# Fitting a minibinder to a bacterial Crp/Fnr regulator

The binder in this post covers a patch where β-strands lie between helices on a bacterial Crp/Fnr family transcriptional regulator. The middle of the patch is mostly hydrophobic, rich in leucine, valine and isoleucine, with charged and polar side chains around it.

Target sequence: MGNEEVLFQKLGRVFPAGTVLFKEGESGREMYVIQSGKVKISKMVRGEEQVLATLSAGEFFGEMAILNNKPRSATATTLEECKMLVIDPKTFEIMLKGNIEIAVRMIKKLAQRLQEADDQIESLLYKDANSRVVHTLTRAADSYGKQVEGGVKINITMEDLAGRTGLELAQTQEIISRLEKGKLIKMVPDGIVISDANRLRKYLEYLSMKEQFENVE

Starting binder, 63 residues: MSESDEEEIEKLLYNMLKKIEHDHDHDHDHDEEEAKLMMMYALMIMFRGLDNPEELIKIFKKV

This is the structural model for those sequences.
């Protein structure tokens, strides 16, 4: 049994798939750190569930209730079996007050999340659905893309992409199909491979200029 | 972070765990040491492969 396995047995908790860890509006204040698995973060907007993020190993959530001293801002649900650390507010406070380097690293992680949220807001400002999808893909590639054979891979589902772009799933899939036909991307089982990021960015520039031109009537 | 750097951090955390378990008294000091261990393990998970490993090792060795 390896050292991390022993650490996890002492300190960690296992959550089955489909577990609702907390719901929007609840008063809990635990923070979670994901060792393995996937967690969906969602809100109800006008009676419909809107997925804000899908979090995986190395990510954390639930910190906003601690930081803002407010009820849960979203619902967290496991999408598969998850191994996580559950951190209470006192442990979180000790973690941040005890070592400035730890606090700086947490701030950097939150800054990265803020940038991703800003990118999503920017994507939604595009009026054209194609532009929203293309912009979202380019920002995802820049933020968390991984080099693979054939291009840059991003781990994103069609549901996540539809949610981030504010489009219906069917429309999102149609746009992705067209991009694949144009050989700008390739769908793979757990994501999308961007074959040529420069061509995709140039396509976005084209769409942006086309939109601007269409508004001059 | 390299594989050997991660193994060094894991060893440090494991040694912390064993020191806590060796203490037969279950008191408030154990709770604080477990909180520190939880904190450091969480940091290892969150920052695995992202940062300069020397800085993380220095942080963990100060504990």
């Amino acid at each position: 049994m390896g050292n991390e396995e022993v650490l996890f047995q002492k300190l960690g908790r296992v959550f089955p798939a489909g577990t609702v860890l907390f719901k929007e509006g609840e008063s809990g204040r635990e923070m979670y750190v994901i060792q393995s698995g996937k967690v969906k973060i969602s809100k109800m907007v006008r009676g419909e569930e809107q997925v804000l993020a899908t979090l995986s190993a190395g990510e954390f959530f639930g910190e906003m209730a601690i930081l803002n001293n407010k009820p849960r801002s979203a619902t967290a649900t496991t999408l598969e079996e998850c191994k996580m650390l559950v951190i209470d507010p006192k442990t979180f406070e000790i973690m941040l007050k005890g070592n400035i380097e730890i606090a700086v690293r947490m701030i950097k992680k939150l800054a990265q999340r803020l940038q991703e949220a800003d990118d999503q807001i920017e994507s939604l400002l595009y009026k054209d659905a194609n532009s929203r999808v293309v912009h979202t893909l380019t920002r995802a590639a820049d933020s968390y893309g991984k080099q693979v054979e054939g291009g840059v891979k991003i781990n994103i589902t069609m549901e996540d992409l539809a949610g981030r772009t504010g489009l219906e799933l069917a429309q999102t899939q149609e746009i992705i199909s067209r991009l694949e036909k144009g050989k700008l991307i390739k769908m793979v089982p757990d994501g999308i491979v961007i074959s040529d990021a420069n061509r995709l960015r140039k396509y976005l520039e084209y769409l942006s200029m086309k939109e601007q031109f269409e508004n001059v009537e | 972070m390299s594989e050997s750097d991660e193994e060094e951090i894991e060893k440090l955390l494991y040694n912390m765990l064993k020191k806590i378990e060796h203490d037969h008294d279950h008191d408030h000091d154990h709770d604080e040491e477990e909180a520190k261990l939880m904190m450091m393990y969480a940091l290892m998970i969150m920052f695995r492969g992202l940062d300069n490993p020397e800085e993380l090792i220095k942080i963990f060795k100060k504990v």

The binder lays its second helix across the target's strands, with its first helix beside target Glu4 and Leu7 and its third beside target Arg105. Each mutant is made from the running best and compared with it, and edits always refer to the binder. Nothing here is measured in a lab: structures and outcomes alike are computer predictions.

## 1. What do M38L, Y41H, N52W and I59H do together?

Result: The combination is predicted to be very harmful. In the start, binder Tyr41 nestles among target Leu7, Phe8, Leu11 and Leu85 and hydrogen-bonds to Gln35, while binder Met38 also touches that cluster. A smaller, more polar histidine may fill the site poorly, but the mutant cannot be placed reliably, so the cause stays uncertain.

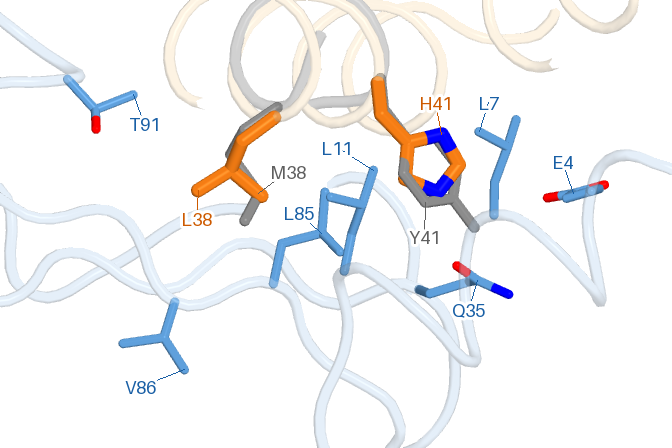
Y41H and M38L, with old side chains in gray, new ones in orange, and target residues including Leu11, Gln35 and Leu85 in blue. Each close-up shows one of several predicted models, with close polar atoms joined by dashes; a bond that most other predictions lack is treated as absent in the text.

## 2. How does A35Q fare?

Result: This edit is predicted to be harmless, with no real gain, and is not kept. Binder Ala35 rests against target Thr91 and Ile94, whereas glutamine only grazes them and nearby Asp88 and Lys90. Close packing here appears dispensable.

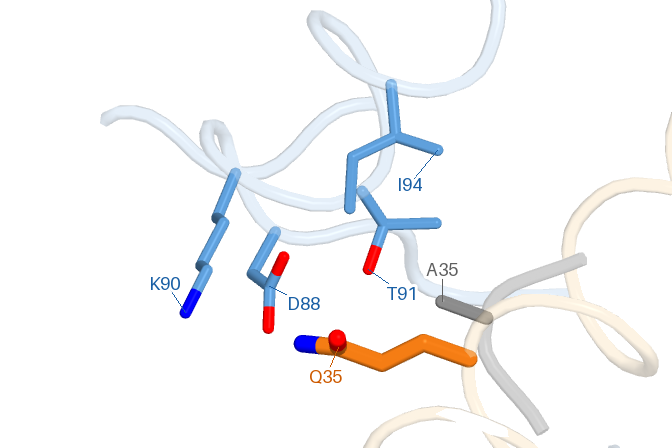
A35Q beside target Asp88, Lys90, Thr91 and Ile94.

## 3. What follows from L17V, E34L and M38Y?

Result: These edits are predicted to be harmful. Beforehand, binder Leu17 touches target Leu7 and Lys10, binder Met38 lies among target Leu11, Leu85 and Thr91, and binder Glu34 has no consistent partner. A rigid tyrosine may not fit where methionine can bend, though the mutant's placement is too uncertain to tell.

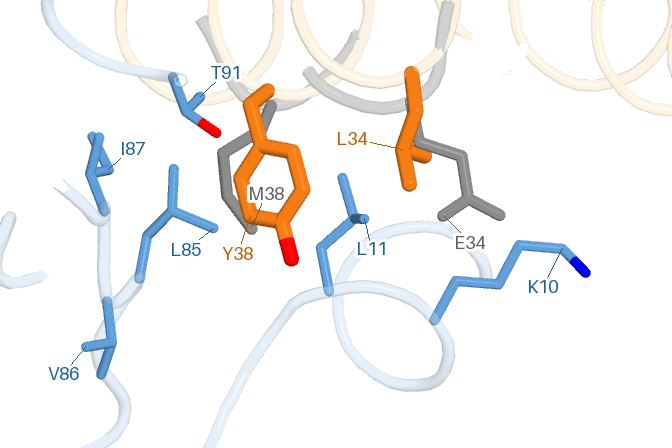
M38Y and E34L near target Lys10, Leu11, Leu85 and Thr91.

## 4. What about Y14L, A35Y, L43T and I45Y?

Result: The set is predicted to be severely harmful, and it leaves no dependable bound arrangement. In the start, binder Ile45 sits on target Val33, Gln35 and Leu85, binder Leu43 meets target Ile102, and binder Tyr14 covers target Asn3 and Val6. Crowding the strands with a tyrosine is one possible cause among several.

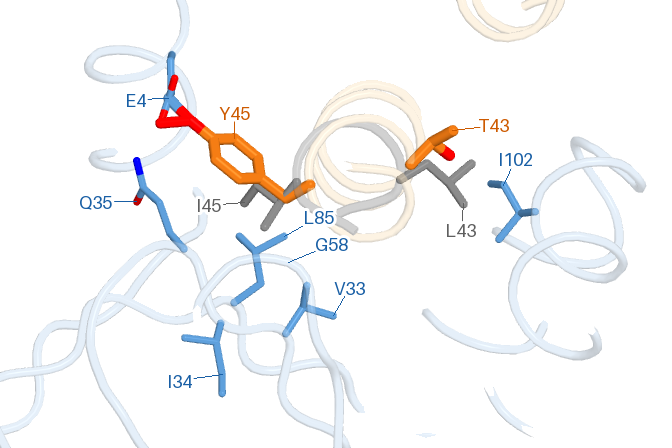
I45Y and L43T with target Val33, Gln35, Leu85 and Ile102.

## 5. How do L13R, Y41H, R48H and L56V play out?

Result: Together they are predicted to be very harmful. The edits replace binder Tyr41, put a charge where binder Leu13 meets target Leu7, and remove the arginine that pairs with target Glu4. The new contacts cannot be trusted. Y41H now features in two large losses, which casts suspicion on it without isolating it.

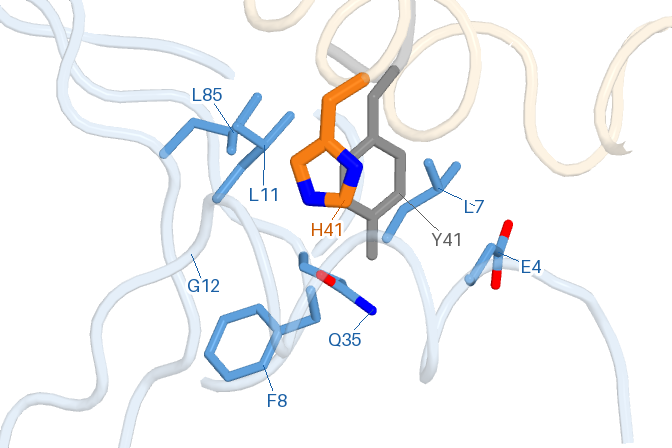
Y41H among target Glu4, Leu7, Phe8, Leu11, Gln35 and Leu85.

## 6. What does M46I change?

Result: The swap is predicted to be harmless but no improvement, so the start remains the running best. Binder Met46 touches target Val33, Phe60 and Met106. Isoleucine keeps Val33 and Phe60 and trades Met106 for Lys109, suggesting that either hydrophobic shape can serve.

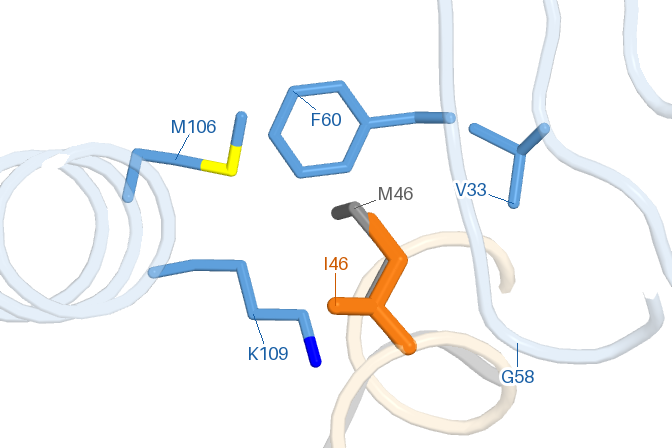
M46I beside target Val33, Phe60, Met106 and Lys109.

## 7. What is the effect of A35M?

Result: The prediction is neutral, and alanine stays. Methionine holds the contact with target Thr91 but not with Ile94. Since glutamine also makes little difference, binder position 35 looks like a tolerant edge site.

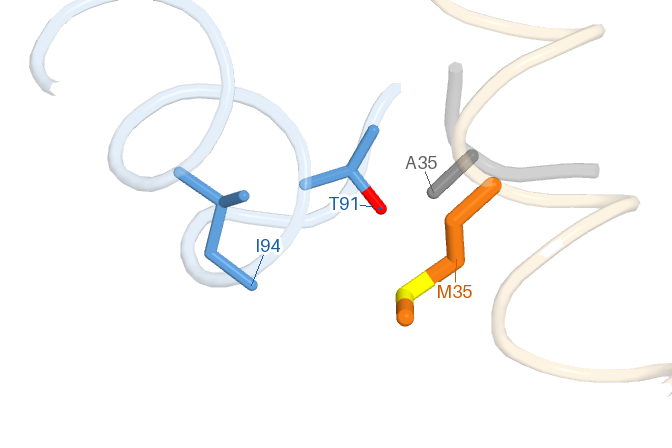
A35M next to target Thr91 and Ile94.

## 8. Where does E10I lead?

Result: This edit is predicted to be helpful, and the mutant becomes the running best. Binder Glu10 holds a negative charge near the equally negative target Glu4. Isoleucine instead lies against target Asn3 and Glu4, although binder Met44 loses its contact there. The gain belongs to this edit alone and plausibly comes from replacing repulsion with packing.

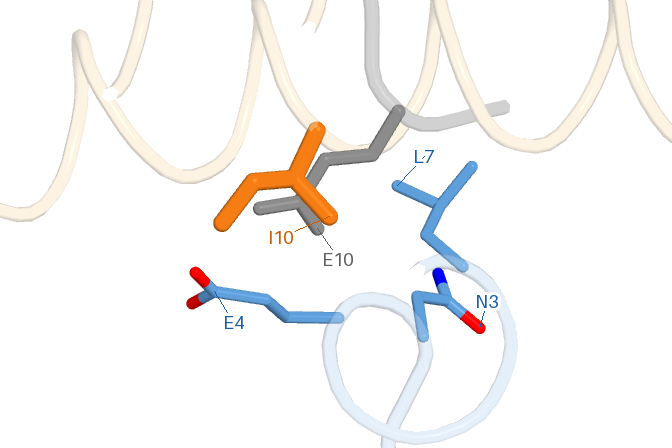
E10I with target Asn3, Glu4 and Leu7.

## 9. What happens with A42L, F47V and K62H?

Result: The trio is predicted to be harmful. Binder Ala42 touches target Val33, and leucine extends that reach to Leu85, Ile87, Met95 and Ile102. However, binder Val47 no longer reaches target Lys109, binder His62 gives up a salt bridge to target Glu101, and binder Tyr41 loses target Phe8. The larger leucine may wedge the helix outward, or the lost charge pair may matter more.

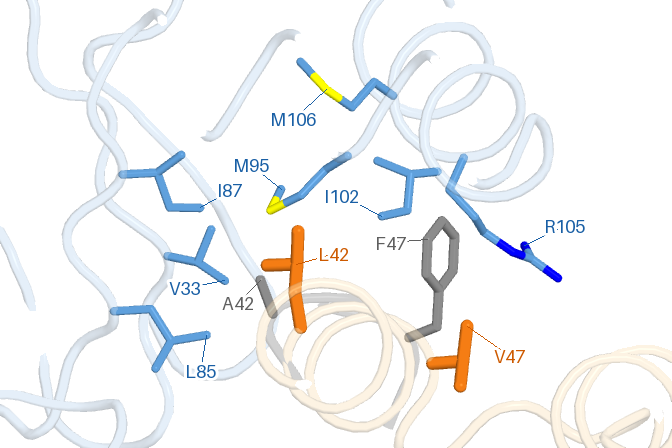
A42L and F47V against target Val33, Leu85, Ile87, Ile102 and Arg105.

## 10. How does the binder respond to L37K, I45T, M46Y and D51A?

Result: These edits are predicted to be highly harmful. In the running best, binder Leu37 covers target Leu11, while binder Ile45 and Met46 share target Val33. Each becomes more polar, which probably suits this greasy surface badly, but there is no reliable structure of the complex to check.

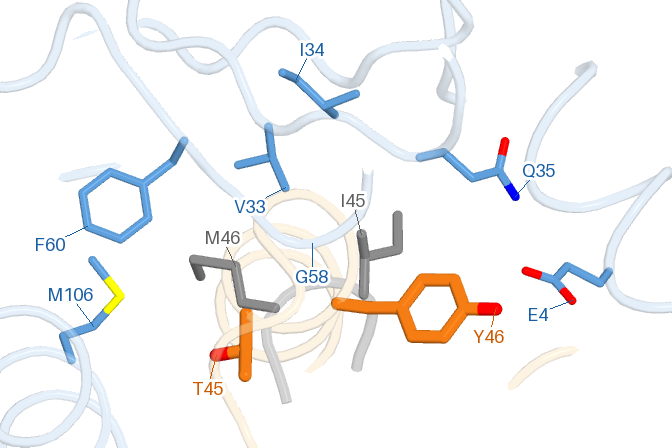
M46Y and I45T, with the mutant laid onto the earlier design's pose, near target Val33, Gln35, Phe60 and Met106.

## 11. What comes of M38Q, M39F and F47N?

Result: The combination is predicted to be helpful, and all three edits carry forward. Binder Gln38 keeps methionine's contact with target Leu11 and adds hydrogen bonds to the backbone of target Leu11 and Val86. Where binder Met39 touches only target Met95, phenylalanine also reaches Ile87, Phe92 and Ile102. Binder Asn47 gives up target Lys109 but hydrogen-bonds to target Arg105.

The ring probably fills a hydrophobic hollow, while the amides find partners that offset the cost of leaving water. No single edit can take the credit.

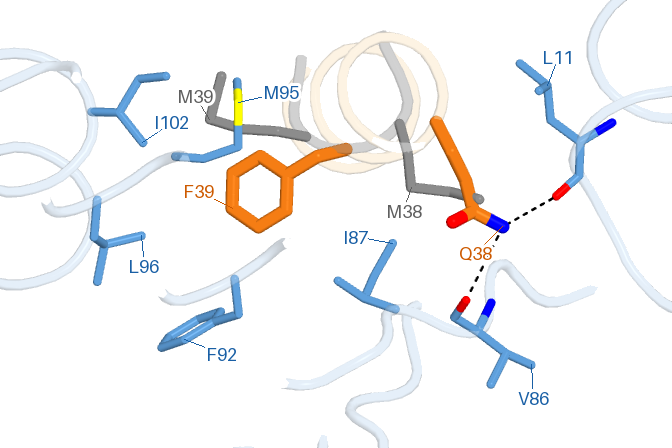
M39F and M38Q with target Leu11, Val86, Ile87, Phe92, Met95 and Ile102.

## 12. How do K11Q, E34M, M40L and P53M fare?

Result: This set is predicted to be helpful and joins the running best. Binder Lys11 has no lasting contact, but glutamine hydrogen-bonds to target Asn3. Binder Leu40 settles against target Met95, which methionine only brushes, and binder Asn52 gains a backbone hydrogen bond with target Arg105. These additions may explain the gain, since binder Met34 has less contact with target Leu11 than glutamate does and binder Met53 finds no regular partner.

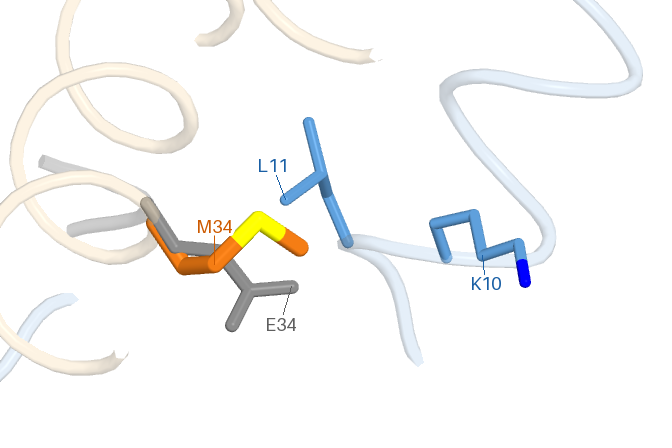
E34M beside target Lys10 and Leu11.

## 13. What do D25G, L37V and M44F do?

Result: They are predicted to be harmless, leaving the design about level, and are not kept. Binder position 25 has no stable target contact either way, and position 44 only skims target Glu4 before and after. Valine at 37 loosens the contact with target Leu11, and binder Tyr41 loses a hydrogen bond to target Glu4, apparently at little net cost.

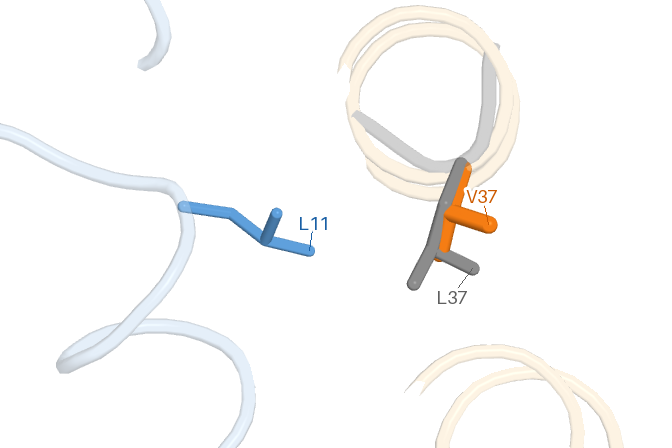
L37V next to target Leu11.

## 14. What is the outcome of L37V, F39M, N47F and N52D?

Result: The group is predicted to be harmful. Returning binder position 39 to methionine loses target Leu96 and Ile102, and phenylalanine at 47 exchanges the hydrogen bond to target Arg105 for packing. Binder Asp52 retains its backbone hydrogen bond but no longer rests on that arginine. Because L37V is tolerated in mutant 13, the other edits are likelier causes.

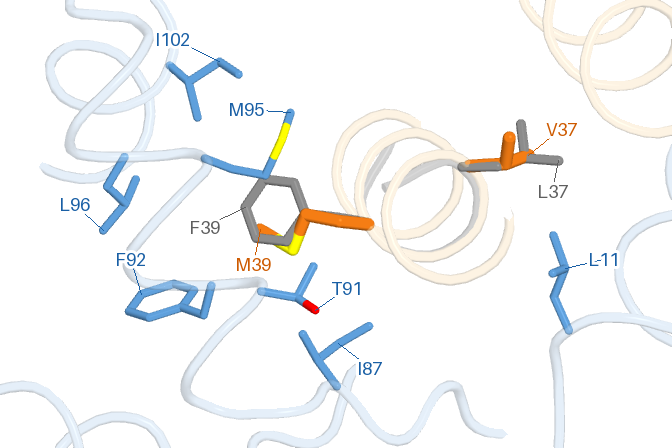
F39M and L37V with target Leu11, Ile87, Phe92, Met95, Leu96 and Ile102.

## 15. How do I10K, L13M, Q38S and I45M turn out?

Result: These edits are predicted to be harmful and are dropped. Binder Lys10 forms a salt bridge with target Glu4, and binder Met13 still touches target Leu7. But binder Ser38 lacks glutamine's hydrogen bonds to the target backbone, probably because it is too short, and binder Met45 keeps target Gln35 while losing Val33 and Leu85. These central losses seem to outweigh the new charge pair.

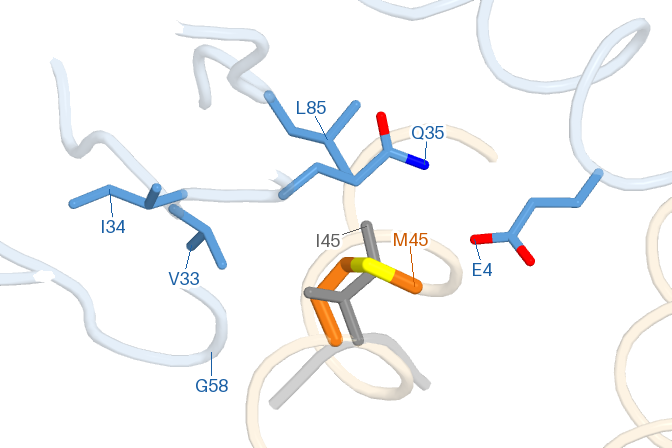
I45M near target Val33, Gln35 and Leu85.

## The overall best

Mutant 12 is the overall best, with a confidently modelled interface that is predicted to be far better than the start's. It carries E10I, K11Q, E34M, M38Q, M39F, M40L, F47N and P53M.

Final sequence: MSESDEEEIIQLLYNMLKKIEHDHDHDHDHDEEMAKLQFLYALMIMNRGLDNMEELIKIFKKV

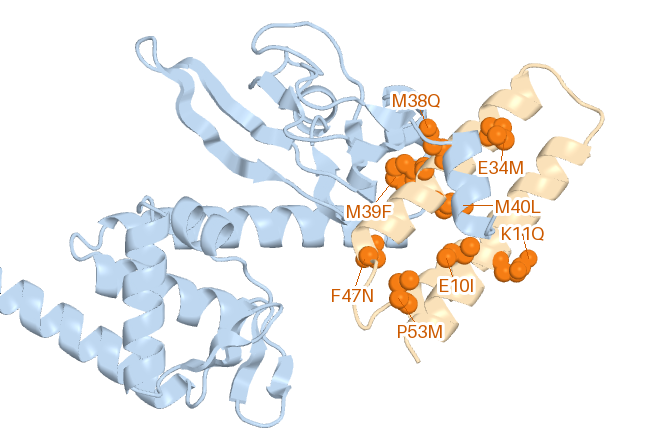
The whole final complex, with the target in pale blue, the binder in pale orange and side chains that differ from the start as orange spheres.

## What this target wants from a binder

The predictions favor a largely hydrophobic second helix to carry the interface. Binder Phe39 fills the space around target Phe92 and Ile102, binder Tyr41 joins the cluster around target Leu7 while bonding to Gln35, and binder Ala42, Ile45 and a methionine or isoleucine at 46 cover target Val33.

Polar side chains are favored where they reach a partner: binder Gln38 at the target backbone, Asn47 at target Arg105 and Gln11 at target Asn3. Beside target Glu4, isoleucine is preferred to glutamate at binder position 10, the only gain traced to a single edit. Binder position 35 accepts alanine, glutamine or methionine.

The warnings are less certain, because they come from combined edits. The predictions lean against histidine at binder position 41, against leucine, tyrosine or serine at 38, and against tyrosine, threonine or methionine at 45.